Interviewer: How does an antibody grip a surface where charged side chains sit among leucines, alanines and exposed backbone? That is the problem at this site on holo-[acyl-carrier-protein] synthase from Oscillospiraceae.

The target sequence is: MLRCGCDIIEIERIKKSMEDPRFLQRVFTAGERDYFTQKNSAPQTVAGVFAAKEALVKLVGTGFRGLSFTDIEVVHTPQGKPYYRLAPRAAARLGDYEQLDLSISHDTGRAMAVAVCL

The starting antibody Fv is: VH: QVQLVQSGAEVRKPGASVTVSCKTSGYTFTNFNMVWVRQAPGQGLEWMGVINPDDGKKYFAQKFKGRVTLTRDTSTSTVFMELSSLRSDDTAIYYCARGANNFYYRAKFSPLFFWGQGTLVTVSS VL: DIVMTQSPLSLPVTPGEAASISCRSSQSVVDSDGDTFLDWYLQKPGQSPQLLIYLLEYRHTGVPHRFSGSGSGTEFTLKISRVEAEDVGVYYCMQSLSGYTFGQGTKVEIK

Modelled complex:
């Protein structure tokens, strides 16, 4: 069954949140934080990954209660294409799907992500 | 619907080899690991090995290293398990079982969501 | 290897009664991220095993809600709230943190 979720976020909101290092550690995996460092901690990059986590939460819906954002990891191919890797407990809440795909985009003020599974 | 259909029963003499096939349908073959488990008559379940059919990476239970070969044919969506140097205590029902999605599931070993019907292999002189 | 030990090995039940099966691991089956790699399988007479519960507590698709799993890092329980005749068979716990290791099985029968 086809399912999707999407999220849009103001980059300035993320930029303010990044001032608190607890935000980065509670929301993002070590691998994601390493990726941000590679990208000079650009707020639009962080906002895109945050939107991707929210998009997946919306796709799963109420079944995501009790899980952490670090259970959803956004990884990038060498070509820069983002994809999800899920902790086993998060994958259990999603269910058994053939594909899980992700797209991230941003402009000067906002970042957006779409998650699709089938 | 996901189906795992195994090859038919086999009889072999000690010292021979046997190959059991597991043909899949109803899902994308390369997206999920395939696990082999056996069950001797009246006994419990015993893991033998696992293959990722996308890249061919394999892991084996220590007991079976050196005797089990796992291969796959992506054109026919089929996994093959070969057990060599057969002994009488290799008499068992052999099962294939499909795991979780190997791309987004962040763990090396996964639950066994779907099982084949089993293949009886009898080793007798 | 992680050893999985089940009790009881034989469990006669009357339909409508609750049933409880215990499983113990020789070491923790919880990884560094907190996931518990403990599954339960049922093998009905003459059939292949089928998944019931995975990652401690999650029911596989189509498994009735009368089945539930719980436990800690080394002690686990499968509960059947009201046993039905179709629930007979051998129940196996399995760890998947390090390879796959099954318990010895618990044979559930109608008495």
């Amino acid at each position: 069954m086809l399912r999707c979720g999407c999220d849009i976020i103001e980059i300035e909101r993320i930029k303010k949140s990044m001032e608190d290092p607890r935000f980065l550690q509670r929301v993002f995996t070590a691998g994601e934080r390493d990726y941000f460092t590679q990208k000079n901690s650009a707020p639009q990059t962080v906002a895109g990954v945050f939107a991707a986590k929210e998009a997946l939460v919306k796709l799963v819906g109420t079944g995501f209660r009790g899980l952490s954002f670090t259970d959803i990891e956004v990884v990038h191919t060498p070509q820069g294409k983002p994809y999800y890797r899920l902790a086993p407990r998060a994958a259990a809440r999603l269910g058994d799907y053939e594909q899980l795909d992700l797209s991230i985009s941003h402009d000067t003020g906002r970042a957006m992500a779409v998650a699709v599974c089938l | 619907q996901v189906q795992l259909v195994q090859s038919g029963a086999e009889v072999r003499k000690p010292g021979a080899s046997v190959t059991v096939s597991c043909k899949t349908s109803g899902y994308t073959f390369t997206n999920f690991n395939m696990v082999w488990v056996r069950q001797a008559p009246g006994q419990g379940l015993e893991w033998m090995g696992v293959i990722n059919p996308d890249d061919g990476k394999k892991y084996f239970a220590q007991k079976f290293k050196g005797r089990v070969t796992l291969t796959r044919d992506t054109s026919t969506s089929t996994v093959f398990m070969e057990l060599s140097s057969l002994r009488s205590d290799d008499t068992a029902i052999y099962y294939c079982a499909r795991g979780a999605n190997n791309f987004y599931y962040r763990a090396k070993f996964s639950p066994l969501f779907f099982w084949g019907q089993g293949t009886l292999v009898t080793v007798s002189s | 290897d992680i050893v999985m030990t089940q009790s009881p090995l034989s469990l006669p039940v009357t339909p409508g009664e609750a049933a409880s099966i215990s499983c113990r691991s020789s070491q923790s089956v919880v990884d560094s991220d907190g996931d518990t790699f403990l599954d339960w399988y049922l093998q009905k007479p003459g059939q292949s095993p089928q998944l019931l519960i995975y990652l401690l507590e999650y029911r596989h698709t189509g498994v009735p809600h009368r089945f539930s799993g719980s436990g800690s890092g080394t002690e686990f329980t499968l509960k059947i709230s009201r046993v039905e005749a179709e629930d007979v068979g051998v129940y196996y716990c399995m760890q998947s943190l390090s390879g796959y290791t099954f318990g010895q099985g618990t044979k559930v029968e109608i008495k």

Designer: It has to match charges, hydrogen bonds and nonpolar shapes together. Structures and outcomes here are computed, not measured, with each change judged from a predicted interface. VH and VL mark the binder's chains, and numbering runs sequentially along each.

Interviewer: The first round pairs VL G34I with Y54G. What happens?

Designer: VL G34 in CDR-L1 grazes target R89, while framework residue VL Y54 rests on target A92. The variant is expected to be a weaker binder. Isoleucine packs against R89, but glycine gives up A92, and VH N31 loses its hydrogen bond to target E98. Losing the tyrosine may outweigh the new packing.

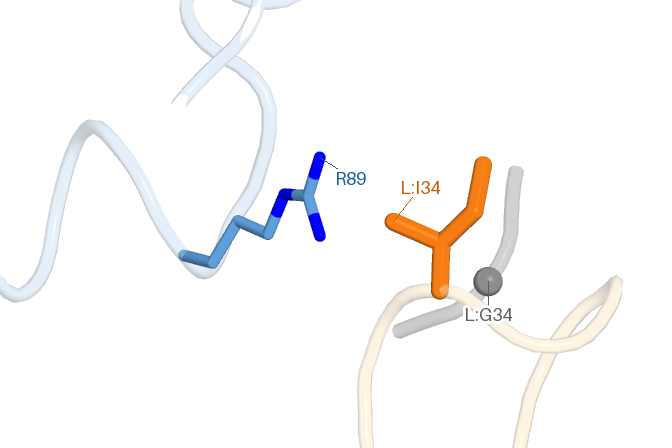
VL G34I beside target R89, with the old side chain gray, the new one orange and target residues blue. The close-ups each come from a single predicted structure, whose polar contacts are dashed; the text follows the consensus of the predictions, so the two can differ.

Interviewer: Back on the starting design, what about VH F103K with Y104E?

Designer: Both lie in CDR-H3. F103 skims target Y84 and R85. Y104 pairs backbones with target L86, packs against L86, L94 and L100, and hydrogen-bonds to the backbone of G95 and Y97. The prediction is a stronger binder, so both changes stay. Glutamate keeps the backbone pairing and L100 contact and hydrogen-bonds to Y97. Elsewhere, VH R98 gains a salt bridge to target E98 as VH T28 and N31 lose their bonds there, and VL H60 and T61 bond to target D96. This polar rearrangement may help, though neither change earns sole credit.

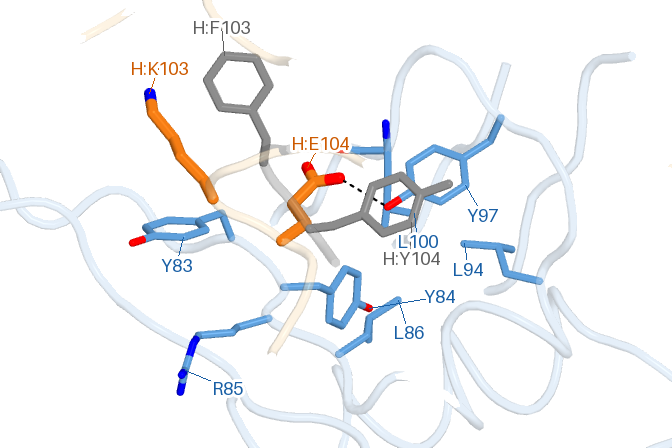
VH Y104E and F103K with target Y84, R85, L86, Y97 and L100.

Interviewer: Suppose VH E104Y restores the tyrosine, alongside A107G?

Designer: VH E104 contacts target L86, Y97 and L100, while VH A107 brushes target P88. Against the best design so far, this is expected to bind more weakly. Tyrosine recovers its old contacts, but VH R98 loses its salt bridge. Glutamate may suit the position better, or glycine may loosen the loop.

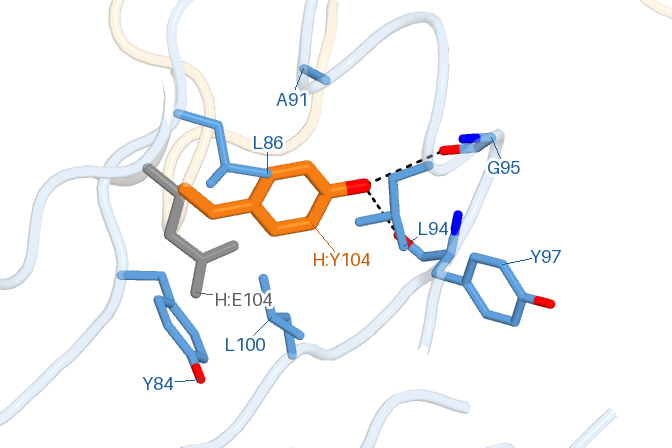
VH E104Y among target L86, L94, G95, Y97 and L100.

Interviewer: And VH R106F alone?

Designer: This CDR-H3 arginine bonds to the backbone of target T70, pairs backbones with L86, and lies against A87 and the like-charged R85. A far weaker binder is predicted. No reliable bound arrangement emerges, so I can only infer that a rigid ring cannot replace arginine's reach and polar tip.

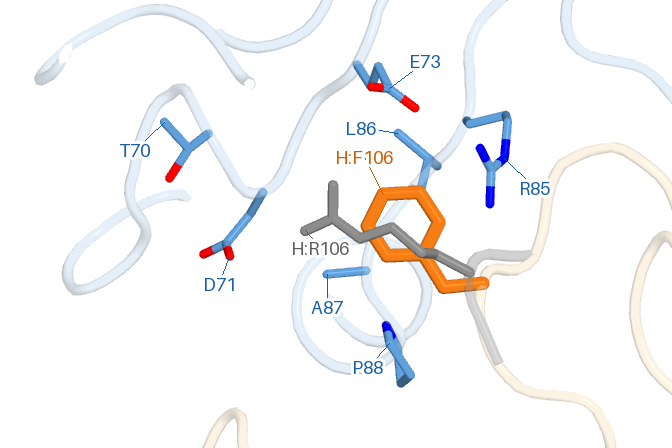
VH R106F with target T70, E73, R85, L86 and A87.

Interviewer: What does VL D35T do in CDR-L1?

Designer: The aspartate sits against target P88 and R89, forming a salt bridge with the latter. Expected binding is much weaker. Threonine hardly reaches either residue, and several polar contacts elsewhere disappear. The aspartate probably anchors this loop to R89.

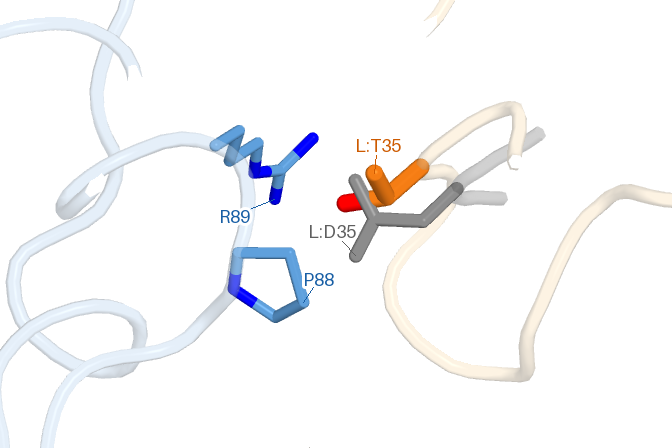
VL D35T beside target P88 and R89.

Interviewer: How do VH Y27N and F32R fare in CDR-H1?

Designer: Both aromatic residues only graze target E98. Together the changes give a stronger predicted binder and are carried forward. Asparagine stays peripheral, while arginine forms a salt bridge with target E98 and bonds to the backbone of Y97, though VL H60 loses its bond to target D96. A positive charge plausibly suits this acidic stretch, but its effect is not isolated.

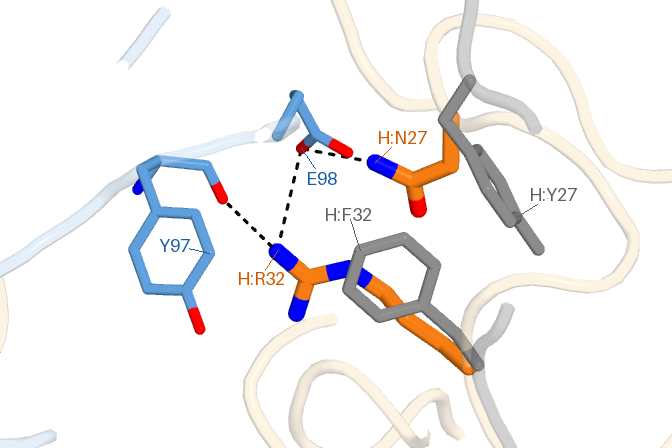
VH F32R and Y27N with target Y97 and E98.

Interviewer: What comes of VH K103A with E104N?

Designer: The lysine lightly touches target Y83, Y84 and R85, and the glutamate holds L86, Y97 and L100. This pair is expected to bind far more weakly. Asparagine keeps the packing and bonds to the backbone of target Y84, but the Y97 hydrogen bond goes. That loss may matter, as may removing both charges.

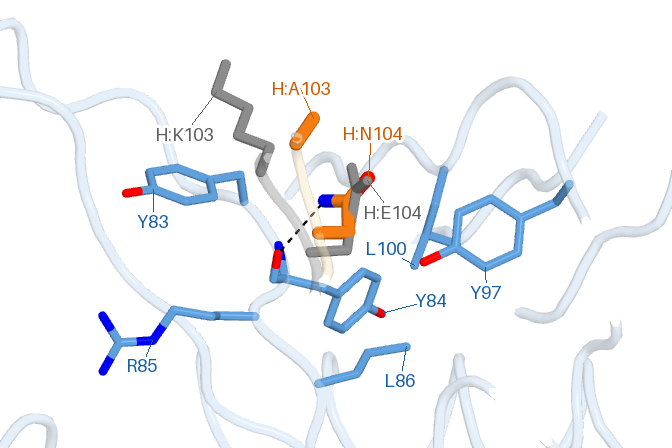
VH E104N and K103A with target Y83, Y84, R85, Y97 and L100.

Interviewer: And VH E104Q with R106M?

Designer: VH E104 hydrogen-bonds to target Y97, while VH R106 bonds to target T70 and here forms a salt bridge with E73. The result is a weaker predicted binder. Both replacements still pair backbones with target L86; glutamine bonds to the backbone of L100, and methionine packs along E73 and R85 to A87. These contacts apparently do not repay the lost polar ones.

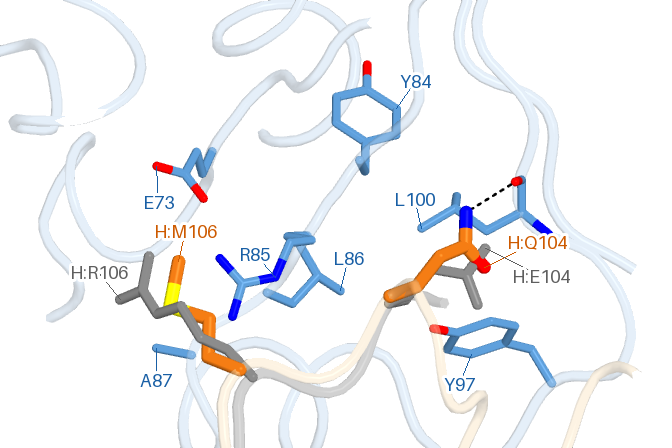
VH R106M and E104Q with target E73, R85, L86, Y97 and L100.

Interviewer: This round combines VH E104D and VL D35S. How does it compare?

Designer: The glutamate bonds to target Y97, and the aspartate pairs with target R89. Modelled binding becomes much weaker. VH D104 keeps the charge but misses Y97, while VL S35 keeps a bond to R89's backbone without the salt bridge. Shorter reach, lost charge or both could be responsible.

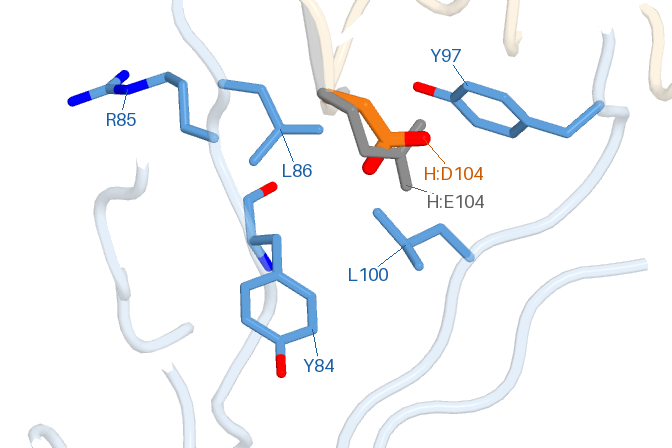
VH E104D near target L86, Y97 and L100.

Interviewer: What about VL D35E with Y58W?

Designer: VL D35 engages target P88 and R89; VL Y58, in CDR-L2, lies on target A92 and R93 and hydrogen-bonds to R93. A far weaker binder is expected. Glutamate retains the aspartate's contacts, and tryptophan packs similarly without the hydrogen bond. Added bulk may fit poorly, but the contacts hardly explain so large a drop.

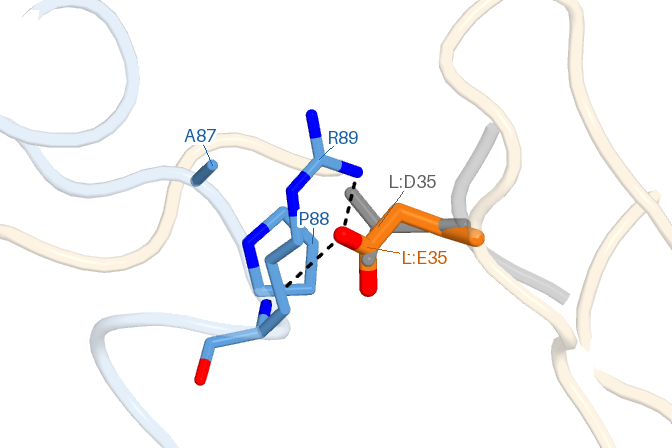
VL D35E beside target A87, P88 and R89.

Interviewer: What happens with VH F114N?

Designer: This CDR-H3 phenylalanine makes only glancing contact with target E98. The variant is expected to be a stronger binder and becomes the best design so far. Asparagine has no consistent target contact, so the interface contacts leave the gain unexplained.

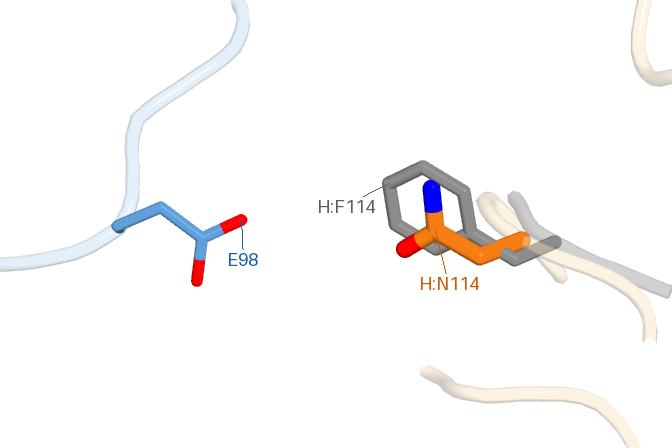
VH F114N with target E98.

Interviewer: And histidines, through VH Y105H and VL Y54H?

Designer: VH Y105 covers target P88 and A91, and VL Y54 covers target A92. Predicted binding is far weaker. The histidines keep P88 and A92 but lose A91, with some packing gained elsewhere. Smaller, more polar rings probably suit this nonpolar helical patch less well, though either change could dominate.

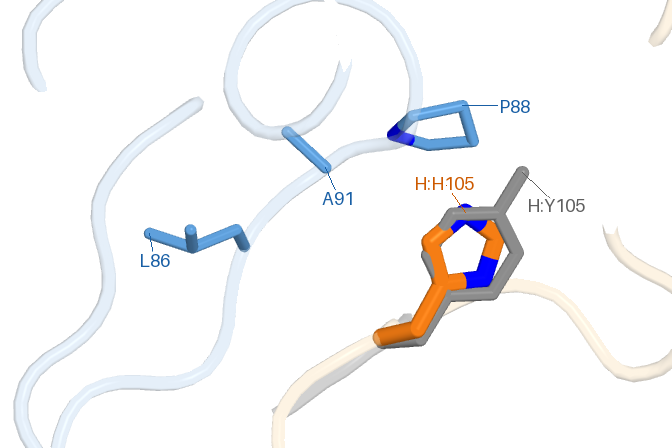
VH Y105H with target L86, P88 and A91.

Interviewer: How does VH A107R fare?

Designer: The alanine just brushes target P88. Arginine is expected to make a weaker binder, even though it packs against P88 and VH R106 gains contacts with target D71 and L86. The contacts do not account for the decline.

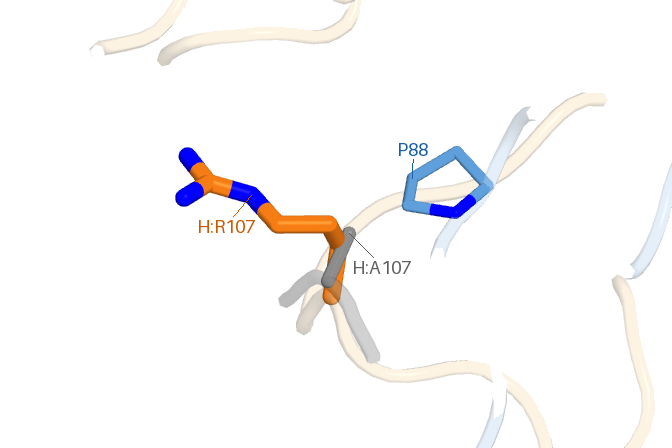
VH A107R beside target P88.

Interviewer: What follows from VH R98Y with VL L55M?

Designer: VH R98, in CDR-H3, forms a salt bridge with target E98, while VL L55, in CDR-L2, rests on target P88. The prediction is weaker binding. Methionine adds target A92, but tyrosine finds no lasting partner, and VH E104 slips off target L100. The missing salt bridge is a likely contributor.

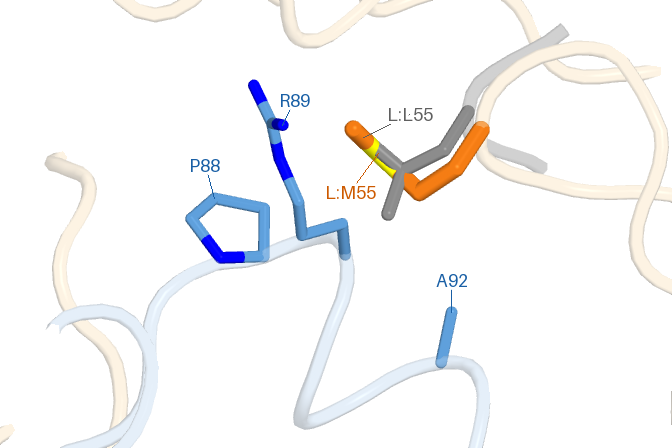
VL L55M with target P88, R89 and A92.

Interviewer: And VH E104L by itself?

Designer: The glutamate pairs backbones with target L86, touches L100 and hydrogen-bonds to Y97. With leucine, a much weaker binder is expected. The L86 and L100 contacts survive and VH R32 and F113 pick up target D96, but the Y97 bond vanishes. This suggests that glutamate's polar end supplies something packing cannot.

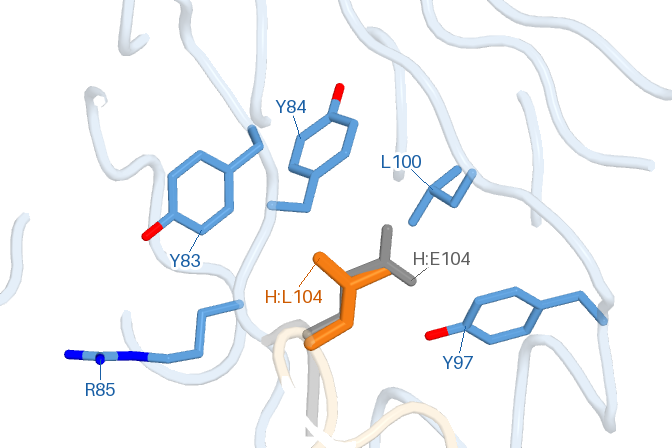
VH E104L among target Y84, R85, Y97 and L100.

Interviewer: Which design comes out best overall?

Designer: The one carrying VH Y27N, F32R, F103K, Y104E and F114N, with VL unchanged. It is expected to be a far stronger binder than the start, and its interface is predicted with confidence.

Its sequence is: VH: QVQLVQSGAEVRKPGASVTVSCKTSGNTFTNRNMVWVRQAPGQGLEWMGVINPDDGKKYFAQKFKGRVTLTRDTSTSTVFMELSSLRSDDTAIYYCARGANNKEYRAKFSPLFNWGQGTLVTVSS VL: DIVMTQSPLSLPVTPGEAASISCRSSQSVVDSDGDTFLDWYLQKPGQSPQLLIYLLEYRHTGVPHRFSGSGSGTEFTLKISRVEAEDVGVYYCMQSLSGYTFGQGTKVEIK

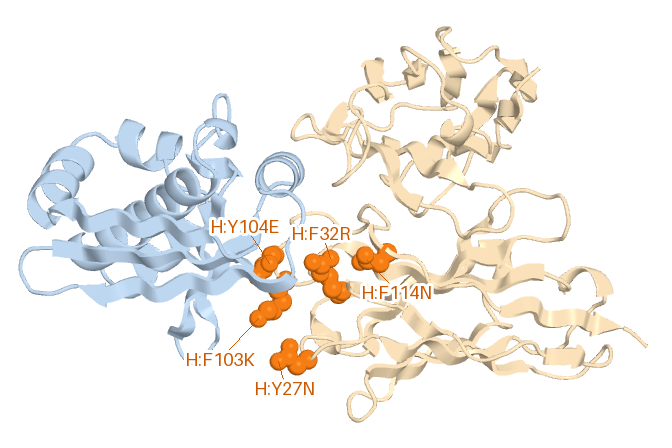
The final complex, with the target pale blue, the binder pale orange and side chains that differ from the start as orange spheres.

Interviewer: So what does this target want from a binder?

Designer: The predictions favor a CDR-H3 that pairs backbones with target L86, with glutamate at VH 104 reaching target Y97 and arginine at VH 106 reaching the backbone of target T70. They favor complementary charges on either side: aspartate at VL 35 against target R89, and arginines at VH 32 and 98 near target Y97 and E98. Tyrosines at VH 105, VL 54 and VL 58 cover the target helix from P88 to R93. Support for those tyrosines and the flanking arginines comes only from paired changes.

The predictions disfavor shortening or neutralizing VH E104, making VH 106 nonpolar, removing the charge at VL 35, and putting arginine at VH 107. In these rounds, extra packing alone does not appear to make up for losing a well-placed polar contact.